Side-chain choices for a nanobody against a ParE-like toxin

The surface this nanobody covers is mostly beta sheet, with hydrophobic side chains along its strands and charged and polar residues among and around them. It belongs to a bacterial ParE-like toxin domain-containing protein. Every structure here, and every gain, loss or tie, is computed rather than measured.

Target sequence: MKSRGVSGFWKCYWALPNNVRDAARAAYKKFRQNPAHPSLQLERLRSDPRFWSVRVTRDYRAVAQRFEGDVWIWIWIGSHKDFDREFPV

Starting nanobody: EVQLLESGGGEVQPGGSLRLSCAASGFTVSDFIMSWYRQAPGKQREWVSVILDDGTTFYAESVKGRFTISRDNAKNTLYLQMSSLRAEDTAVYYCAKFVVGEGEFGYYWGQGTLVTVKP

The two are predicted to dock like this:
């Protein structure tokens, strides 16, 4: 697995509350070990199936584009409410 | 206004080389995720390569070792250097800019440039 966060992702990340940033690091550790870990609720976006979301907390999600060769490019992180607005069906 | 203009396509013999260019305007290429895609006749558009805003690159397995994505920030231009070309590389090649934020999510596409590898 190869994984990178782009500058737009890190901007979103640093705007998060401290406790959500802690949860994001914990979620990423789980993701590296097993992307299919049930707590991550990994699923394709309905708007574009090249993109995947994972659960960070009940109220926060992260989004990546998955490329061939098990490459994950993290493009966004934010609240579930902002997720619905940014990635509508 | 975002514009992407591909060029450099043409006919080439197997084993040959071409360099594709994508001249960008309305944004700075190095600030965004930029990609090359291609679409062969009767097939779905498929990913070829990506360059991240930090300069990190990734390639589809079918082109690894033969194609190189790069950019020239002074010219605001994305490139795809293609070598060891094969018949299966025949396609229209598209430059793409990824966007997310402020209600936008998706790709801006160029018009494409045709690459034909003769048998």
């Amino acid at each position: 697995m190869k994984s990178r966060g782009v500058s737009g992702f890190w901007k979103c990340y640093w705007a998060l509350p401290n406790n959500v940033r802690d949860a994001a690091r914990a979620a990423y550790k789980k993701f590296r070990q097993n992307p299919a870990h049930p707590s991550l609720q990994l699923e394709r976006l309905r708007s574009d199936p090249r993109f995947w979301s994972v659960r960070v907390t009940r109220d926060y999600r992260a989004v990546a584009q998955r490329f061939e060769g098990d490459v994950w490019i993290w493009i966004w992180i934010g609240s579930h409410k902002d997720f619905d607005r940014e990635f509508p069906v | 206004e975002v514009q992407l203009l591909e060029s450099g396509g043409g006919e080439v013999q197997p084993g040959g080389s071409l360099r594709l260019s994508c001249a960008a305007s309305g944004f700075t290429v190095s600030d965004f995720i930029m990609s090359w895609y291609r679409q062969a006749p009767g097939k779905q558009r498929e990913w070829v390569s990506v360059i991240l805003d930090d300069g990190t690159t990734f390639y589809a397995e079918s082109v690894k070792g033969r194609f190189t994505i790069s950019r020239d920030n002074a010219k605001n231009t994305l490139y795809l250097q293609m070598s060891s070309l094969r018949a299966e590389d025949t396609a229209v090649y598209y430059c793409a800019k990824f966007v997310v934020g402020e209600g936008e999510f998706g790709y801006y596409w160029g018009q494409g440039t045709l690459v034909t590898v003769k048998p």

Numbering runs sequentially along each chain and follows no antibody scheme. The binder's CDR2 lies over target Val6, Phe67, Val71 and Ile73, while its CDR3 covers target Leu45, Phe51, Ile75 and Phe87. Each round makes substitutions in the incumbent, the best design so far.

Round 1. Is the V100L+G103N variant predicted to be a better binder than the starting design?

Result: No, predicted far worse. In the incumbent's CDR3, Val100 rests against target Ile75, Glu86 and Phe87, and Gly103 grazes Glu86. The variant cannot be placed reliably. A longer side chain at 100 may crowd the site, or the loop may need glycine's flexibility at 103.

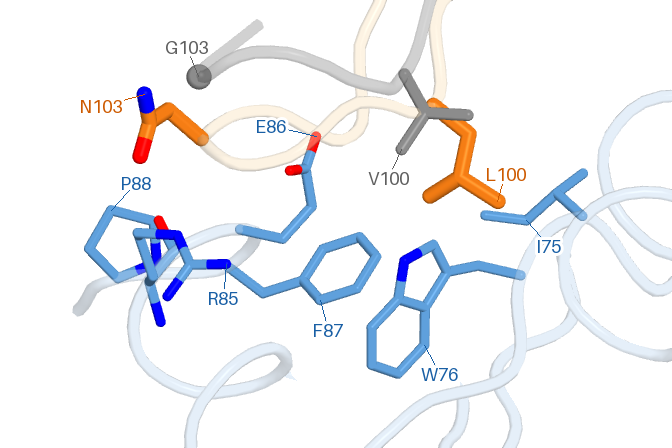
V100L+G103N laid onto the incumbent's pose near target Ile75, Glu86 and Phe87, with old side chains gray, new ones orange and target residues blue. These views use one predicted model apiece and draw its polar contacts as dashes; only those that persist from model to model count as bonds in the text.

Round 2. Compare V50Y+D53T with the incumbent: which is expected to bind more tightly?

Result: The incumbent, by a wide margin. In its CDR2, Val50 touches target Phe67, and Asp53 hydrogen-bonds to the side chain and backbone of target Ser7. No dependable pose emerges for the variant. Tyrosine could be too bulky, and threonine could be a poor stand-in for the carboxylate.

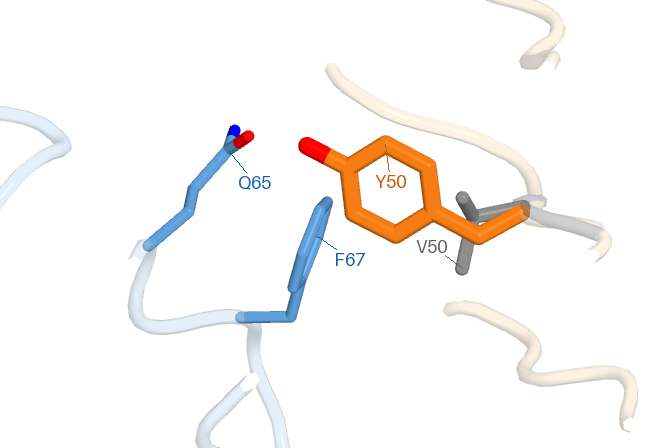
V50Y overlaid on the incumbent's pose, beside target Gln65 and Phe67.

Round 3. True or false: F58M+V100E is predicted to outperform the incumbent.

Result: False, it is predicted to fall far short. Binder Phe58, in CDR2, lies against target Lys2, Val71 and Ile73, and the variant's contacts are uncertain. Glutamate at binder position 100 would bring a negative charge to a greasy patch beside target Glu86, a plausible penalty, though losing the ring at 58 may also matter.

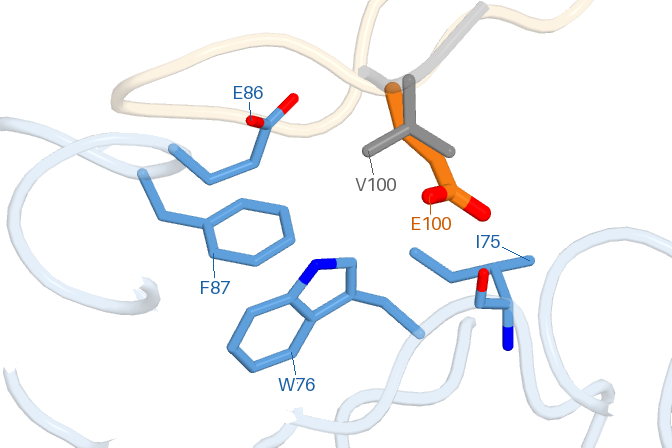
V100E superimposed on the incumbent's pose, with target Ile75, Trp76, Glu86 and Phe87.

Round 4. Is L52Y+F58V predicted to be the better binder?

Result: No, predicted worse. Binder Leu52 touches target Arg4, Val6 and Ile73, sharing the last with its CDR2 neighbour Phe58. The variant has no trustworthy placement, but enlarging one side chain while shrinking the other may spoil their joint fit over the strands.

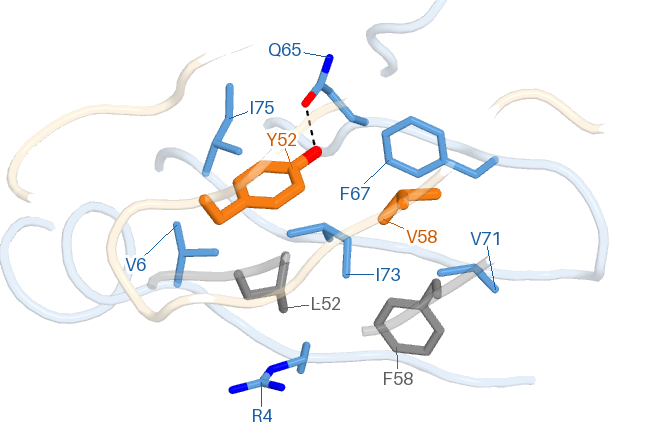
L52Y+F58V with target Arg4, Val6, Val71 and Ile73.

Round 5. Between F105V and the incumbent, which has the stronger predicted binding?

Result: The incumbent does. Its CDR3 residue Phe105 nestles among target Leu45, Asp48, Phe51 and Phe87. Where valine would sit is unresolved, but it is probably too short to fill the space the ring occupies.

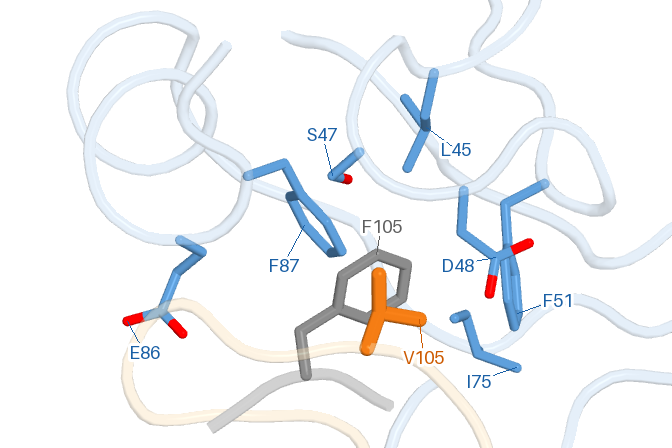
F105V amid target Leu45, Asp48, Phe51 and Phe87.

Round 6. True or false: G101N would beat the incumbent in computed binding.

Result: False, it does much worse. The backbone of binder Gly101 hydrogen-bonds to target Glu86, whereas the variant finds no convincing pose. Glycine allows backbone shapes that other residues resist, so a side chain here may disturb this arrangement of CDR3.

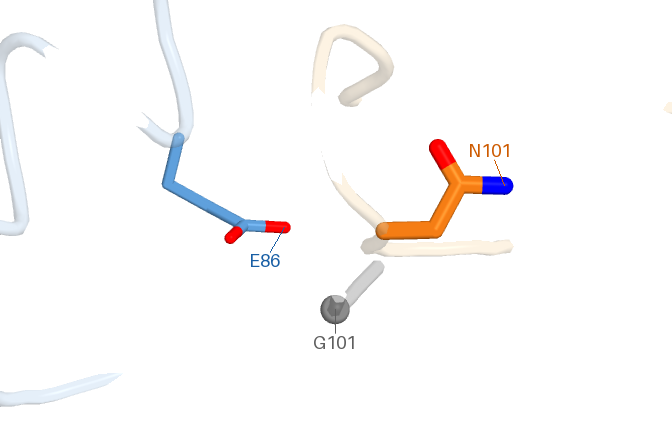
G101N laid onto the incumbent's pose next to target Glu86.

Round 7. Is G101N+Y107N predicted to bind better than the incumbent?

Result: No, predicted comparable, and the incumbent stays. Binder Tyr107, in CDR3, leans on target Arg50 and Phe51 and hydrogen-bonds to Gln65. In the variant, neither asparagine keeps a consistent hold on the target, and the nanobody adopts a different pose. The tie therefore does not show that the original interface tolerates these substitutions.

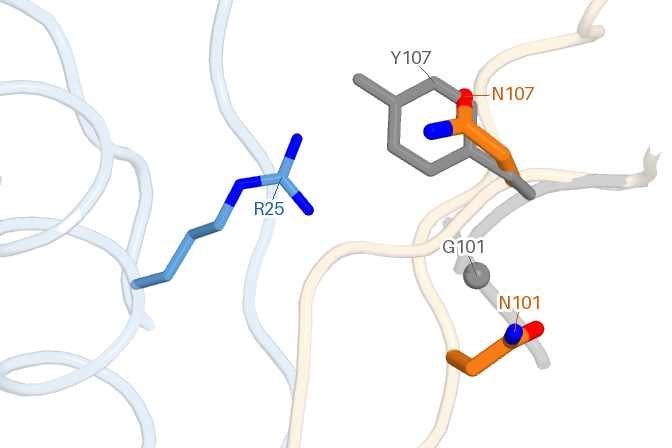
G101N+Y107N near target Arg25, with the old binder laid onto the new pose.

Round 8. Compare F58Y+G101D with the incumbent: which is modelled as the tighter binder?

Result: The incumbent, by far. The variant's position is too uncertain to assign contacts. Tyrosine preserves the ring at binder position 58, while aspartate replaces the flexible Gly101 and could repel target Glu86. Round 6 casts suspicion on position 101, but this pair does not separate the effects.

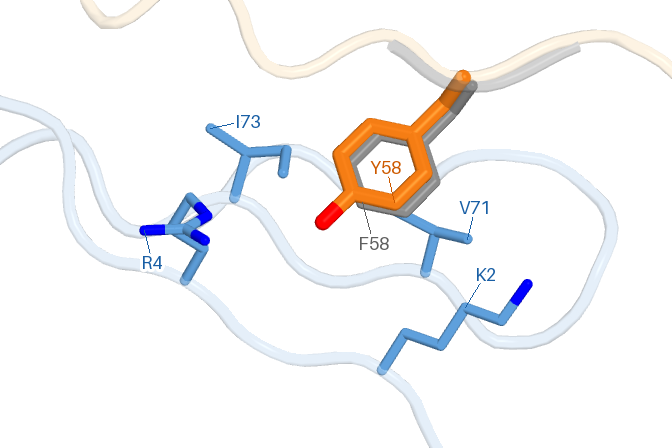
F58Y with target Lys2, Arg4, Val71 and Ile73.

Round 9. True or false: Y107M is expected to outperform the incumbent.

Result: False, it is expected to underperform badly. No reliable pose is found. Methionine has neither the flat ring that binder Tyr107 sets against target Arg50 and Phe51 nor a hydroxyl to offer Gln65, and the original pose may depend on that combination.

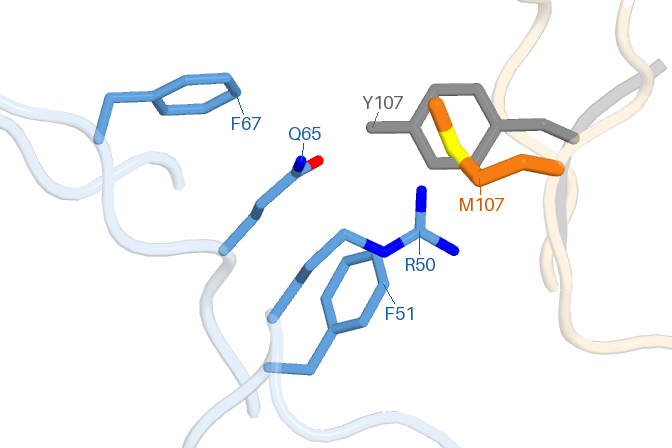
Y107M beside target Arg50, Phe51, Gln65 and Phe67.

Round 10. Is L52R predicted to improve binding?

Result: No, predicted far worse. Binder Leu52 offers a nonpolar surface to target Val6 and Ile73, right beside Arg4. The variant cannot be positioned with any certainty, but arginine would plausibly suffer both from burying its charge and from approaching another positive group.

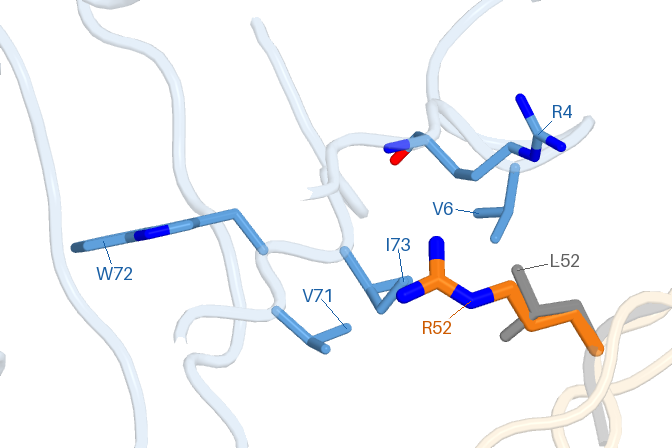
L52R overlaid on the incumbent's pose, with target Arg4, Val6 and Ile73.

Round 11. Set F98I against the incumbent: which is predicted to bind more tightly?

Result: The F98I variant, by a large margin, and it becomes the incumbent. Binder Phe98, in CDR3, touches target Phe51 and Ile75. Ile98 keeps only Phe51, while binder Val100 gains contact with target Trp76. The smaller side chain may let the loop settle more comfortably, so a residue's own contacts need not reflect its worth.

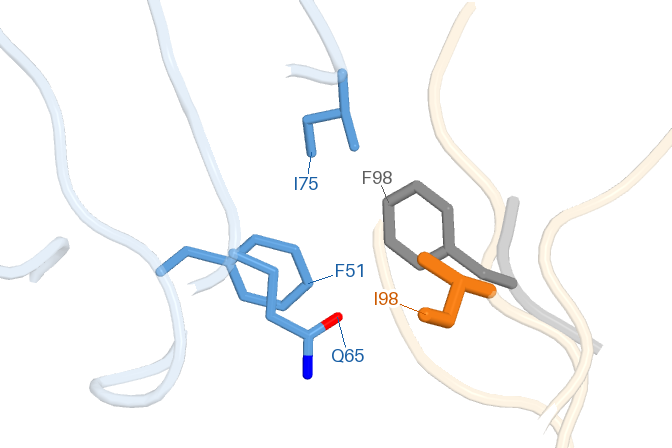
F98I with target Phe51, Gln65 and Ile75.

Round 12. True or false: D53G+F58Y would surpass the incumbent in predicted binding.

Result: False, it would underperform. Binder Tyr58 meets target Lys2, Val71 and Ile73 just as phenylalanine does, but Gly53 gives up the hydrogen bonds to target Ser7. That loss is the likelier cause, although it is not tested alone.

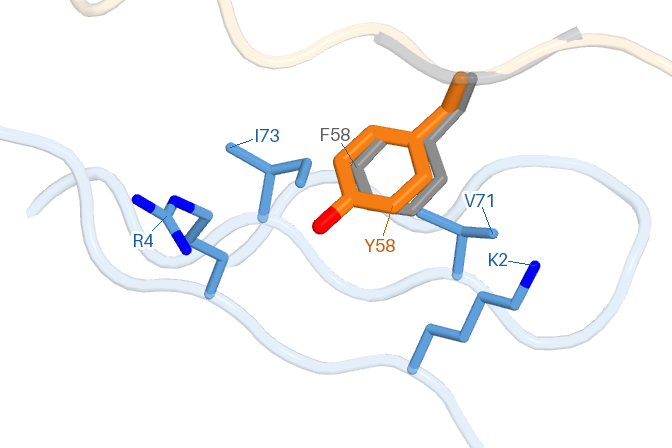
F58Y against target Lys2, Arg4, Val71 and Ile73.

Round 13. Is L52V+D53Y predicted to be the better binder?

Result: No, predicted much worse, with no credible pose. Valine shortens the binder side chain that reaches target Arg4, Val6 and Ile73, and tyrosine puts a large ring where aspartate bonds to target Ser7. Either could unseat CDR2.

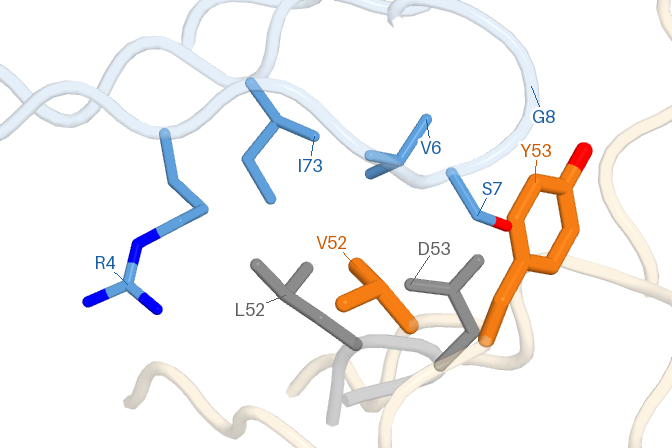
L52V+D53Y near target Arg4, Val6, Ser7 and Ile73.

Round 14. Compare F58Y+E102N with the incumbent: which is expected to hold the target more tightly?

Result: The variant, and both substitutions carry forward alongside F98I. Binder Tyr58 retains target Lys2, Val71 and Ile73, and CDR3 position 102 only brushes target Glu86 before and after. These contacts do not explain the gain. Removing a negative charge near Glu86 might help, as might the added hydroxyl.

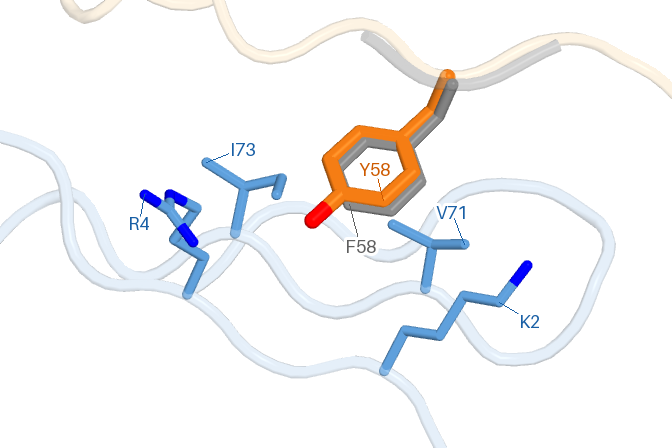
F58Y alongside target Lys2, Arg4, Val71 and Ile73.

Round 15. True or false: F32Y+I98L is predicted to outperform the incumbent.

Result: True, predicted better, and it takes over as incumbent. Binder position 32, in CDR1, has no lasting contact with the target in either form. Binder Leu98 keeps target Phe51 and also reaches Ile75. Leucine may supply that reach without phenylalanine's bulk, though an indirect contribution from Tyr32 cannot be excluded.

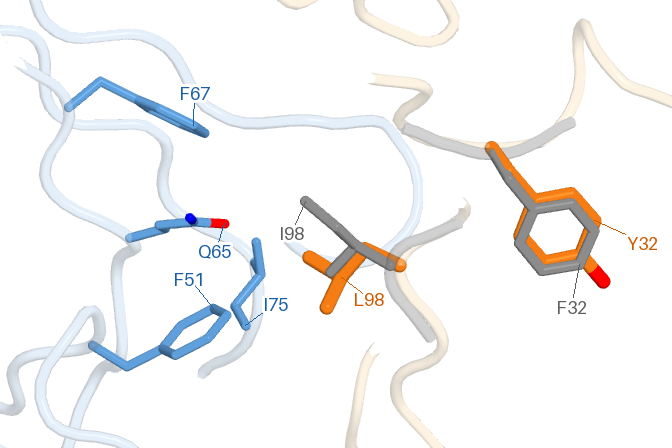
F32Y+I98L with target Phe51, Gln65, Phe67 and Ile75.

Round 16. Is V50F+Y107S predicted to bind better than the incumbent?

Result: No, predicted far worse. Binder Phe50 keeps target Phe67 and adds Ile73. Binder Ser107 hydrogen-bonds to target Arg50, but loses tyrosine's packing against Arg50, Phe51 and Gln65 and its bond to Gln65.

Elsewhere, binder Val100 and Gly101 pick up target Glu86, and binder Phe105 meets target Ser47. In CDR2, Thr56 and Tyr58 lose their packing with target Arg4 and Lys2, respectively. The new contacts apparently cannot offset the missing ring at 107, crowding at 50, or both.

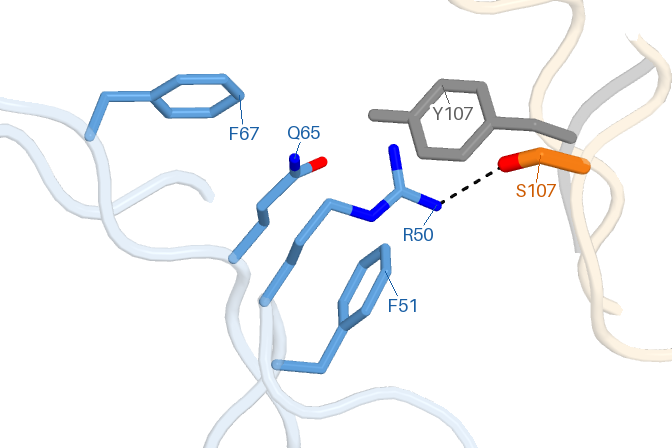
Y107S beside target Arg50, Phe51, Gln65 and Phe67.

The best design overall comes from round 15. It differs from the start by F32Y+F58Y+F98L+E102N, is predicted to bind far better, and has a confidently modelled interface.

Final nanobody: EVQLLESGGGEVQPGGSLRLSCAASGFTVSDYIMSWYRQAPGKQREWVSVILDDGTTYYAESVKGRFTISRDNAKNTLYLQMSSLRAEDTAVYYCAKLVVGNGEFGYYWGQGTLVTVKP

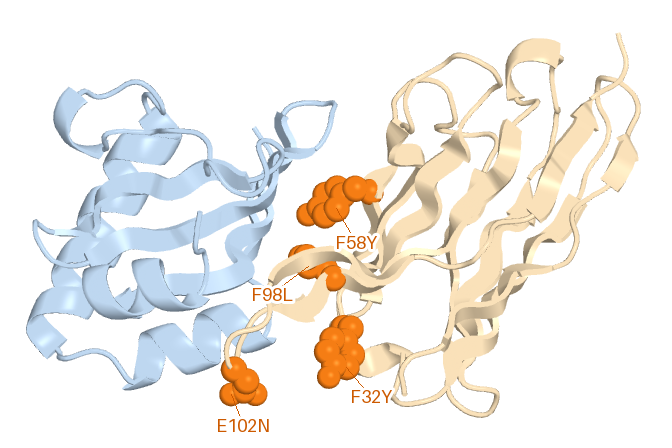
The whole final complex, with the target pale blue, the binder pale orange and side chains that differ from the start as orange spheres.

What does this target want from a binder? In CDR3, the predictions favor hydrophobic side chains of well-matched size. Leucine or isoleucine suits position 98, against target Phe51, better than phenylalanine does. Binder Val100 fits target Ile75, Trp76 and Phe87, while rings are preferred at Phe105 and at Tyr107, which also hydrogen-bonds to target Gln65.

In CDR2, the favored design keeps Val50 on target Phe67, Leu52 on target Val6 and Ile73, Asp53 bonded to target Ser7, and an aromatic ring at 58. Framework Tyr37 and Trp47 add contacts with target Gln65 and Phe67, respectively. Binder Tyr58 with Asn102, and Tyr32 with Leu98, are supported only as pairs.

The predictions argue against arginine at binder position 52, against removing the rings at 105 or 107, and against replacing Gly101 if this pose is to be kept. On the weaker evidence of paired substitutions, they also discourage bulky rings at 50, losing Asp53, and longer or acidic side chains at 100.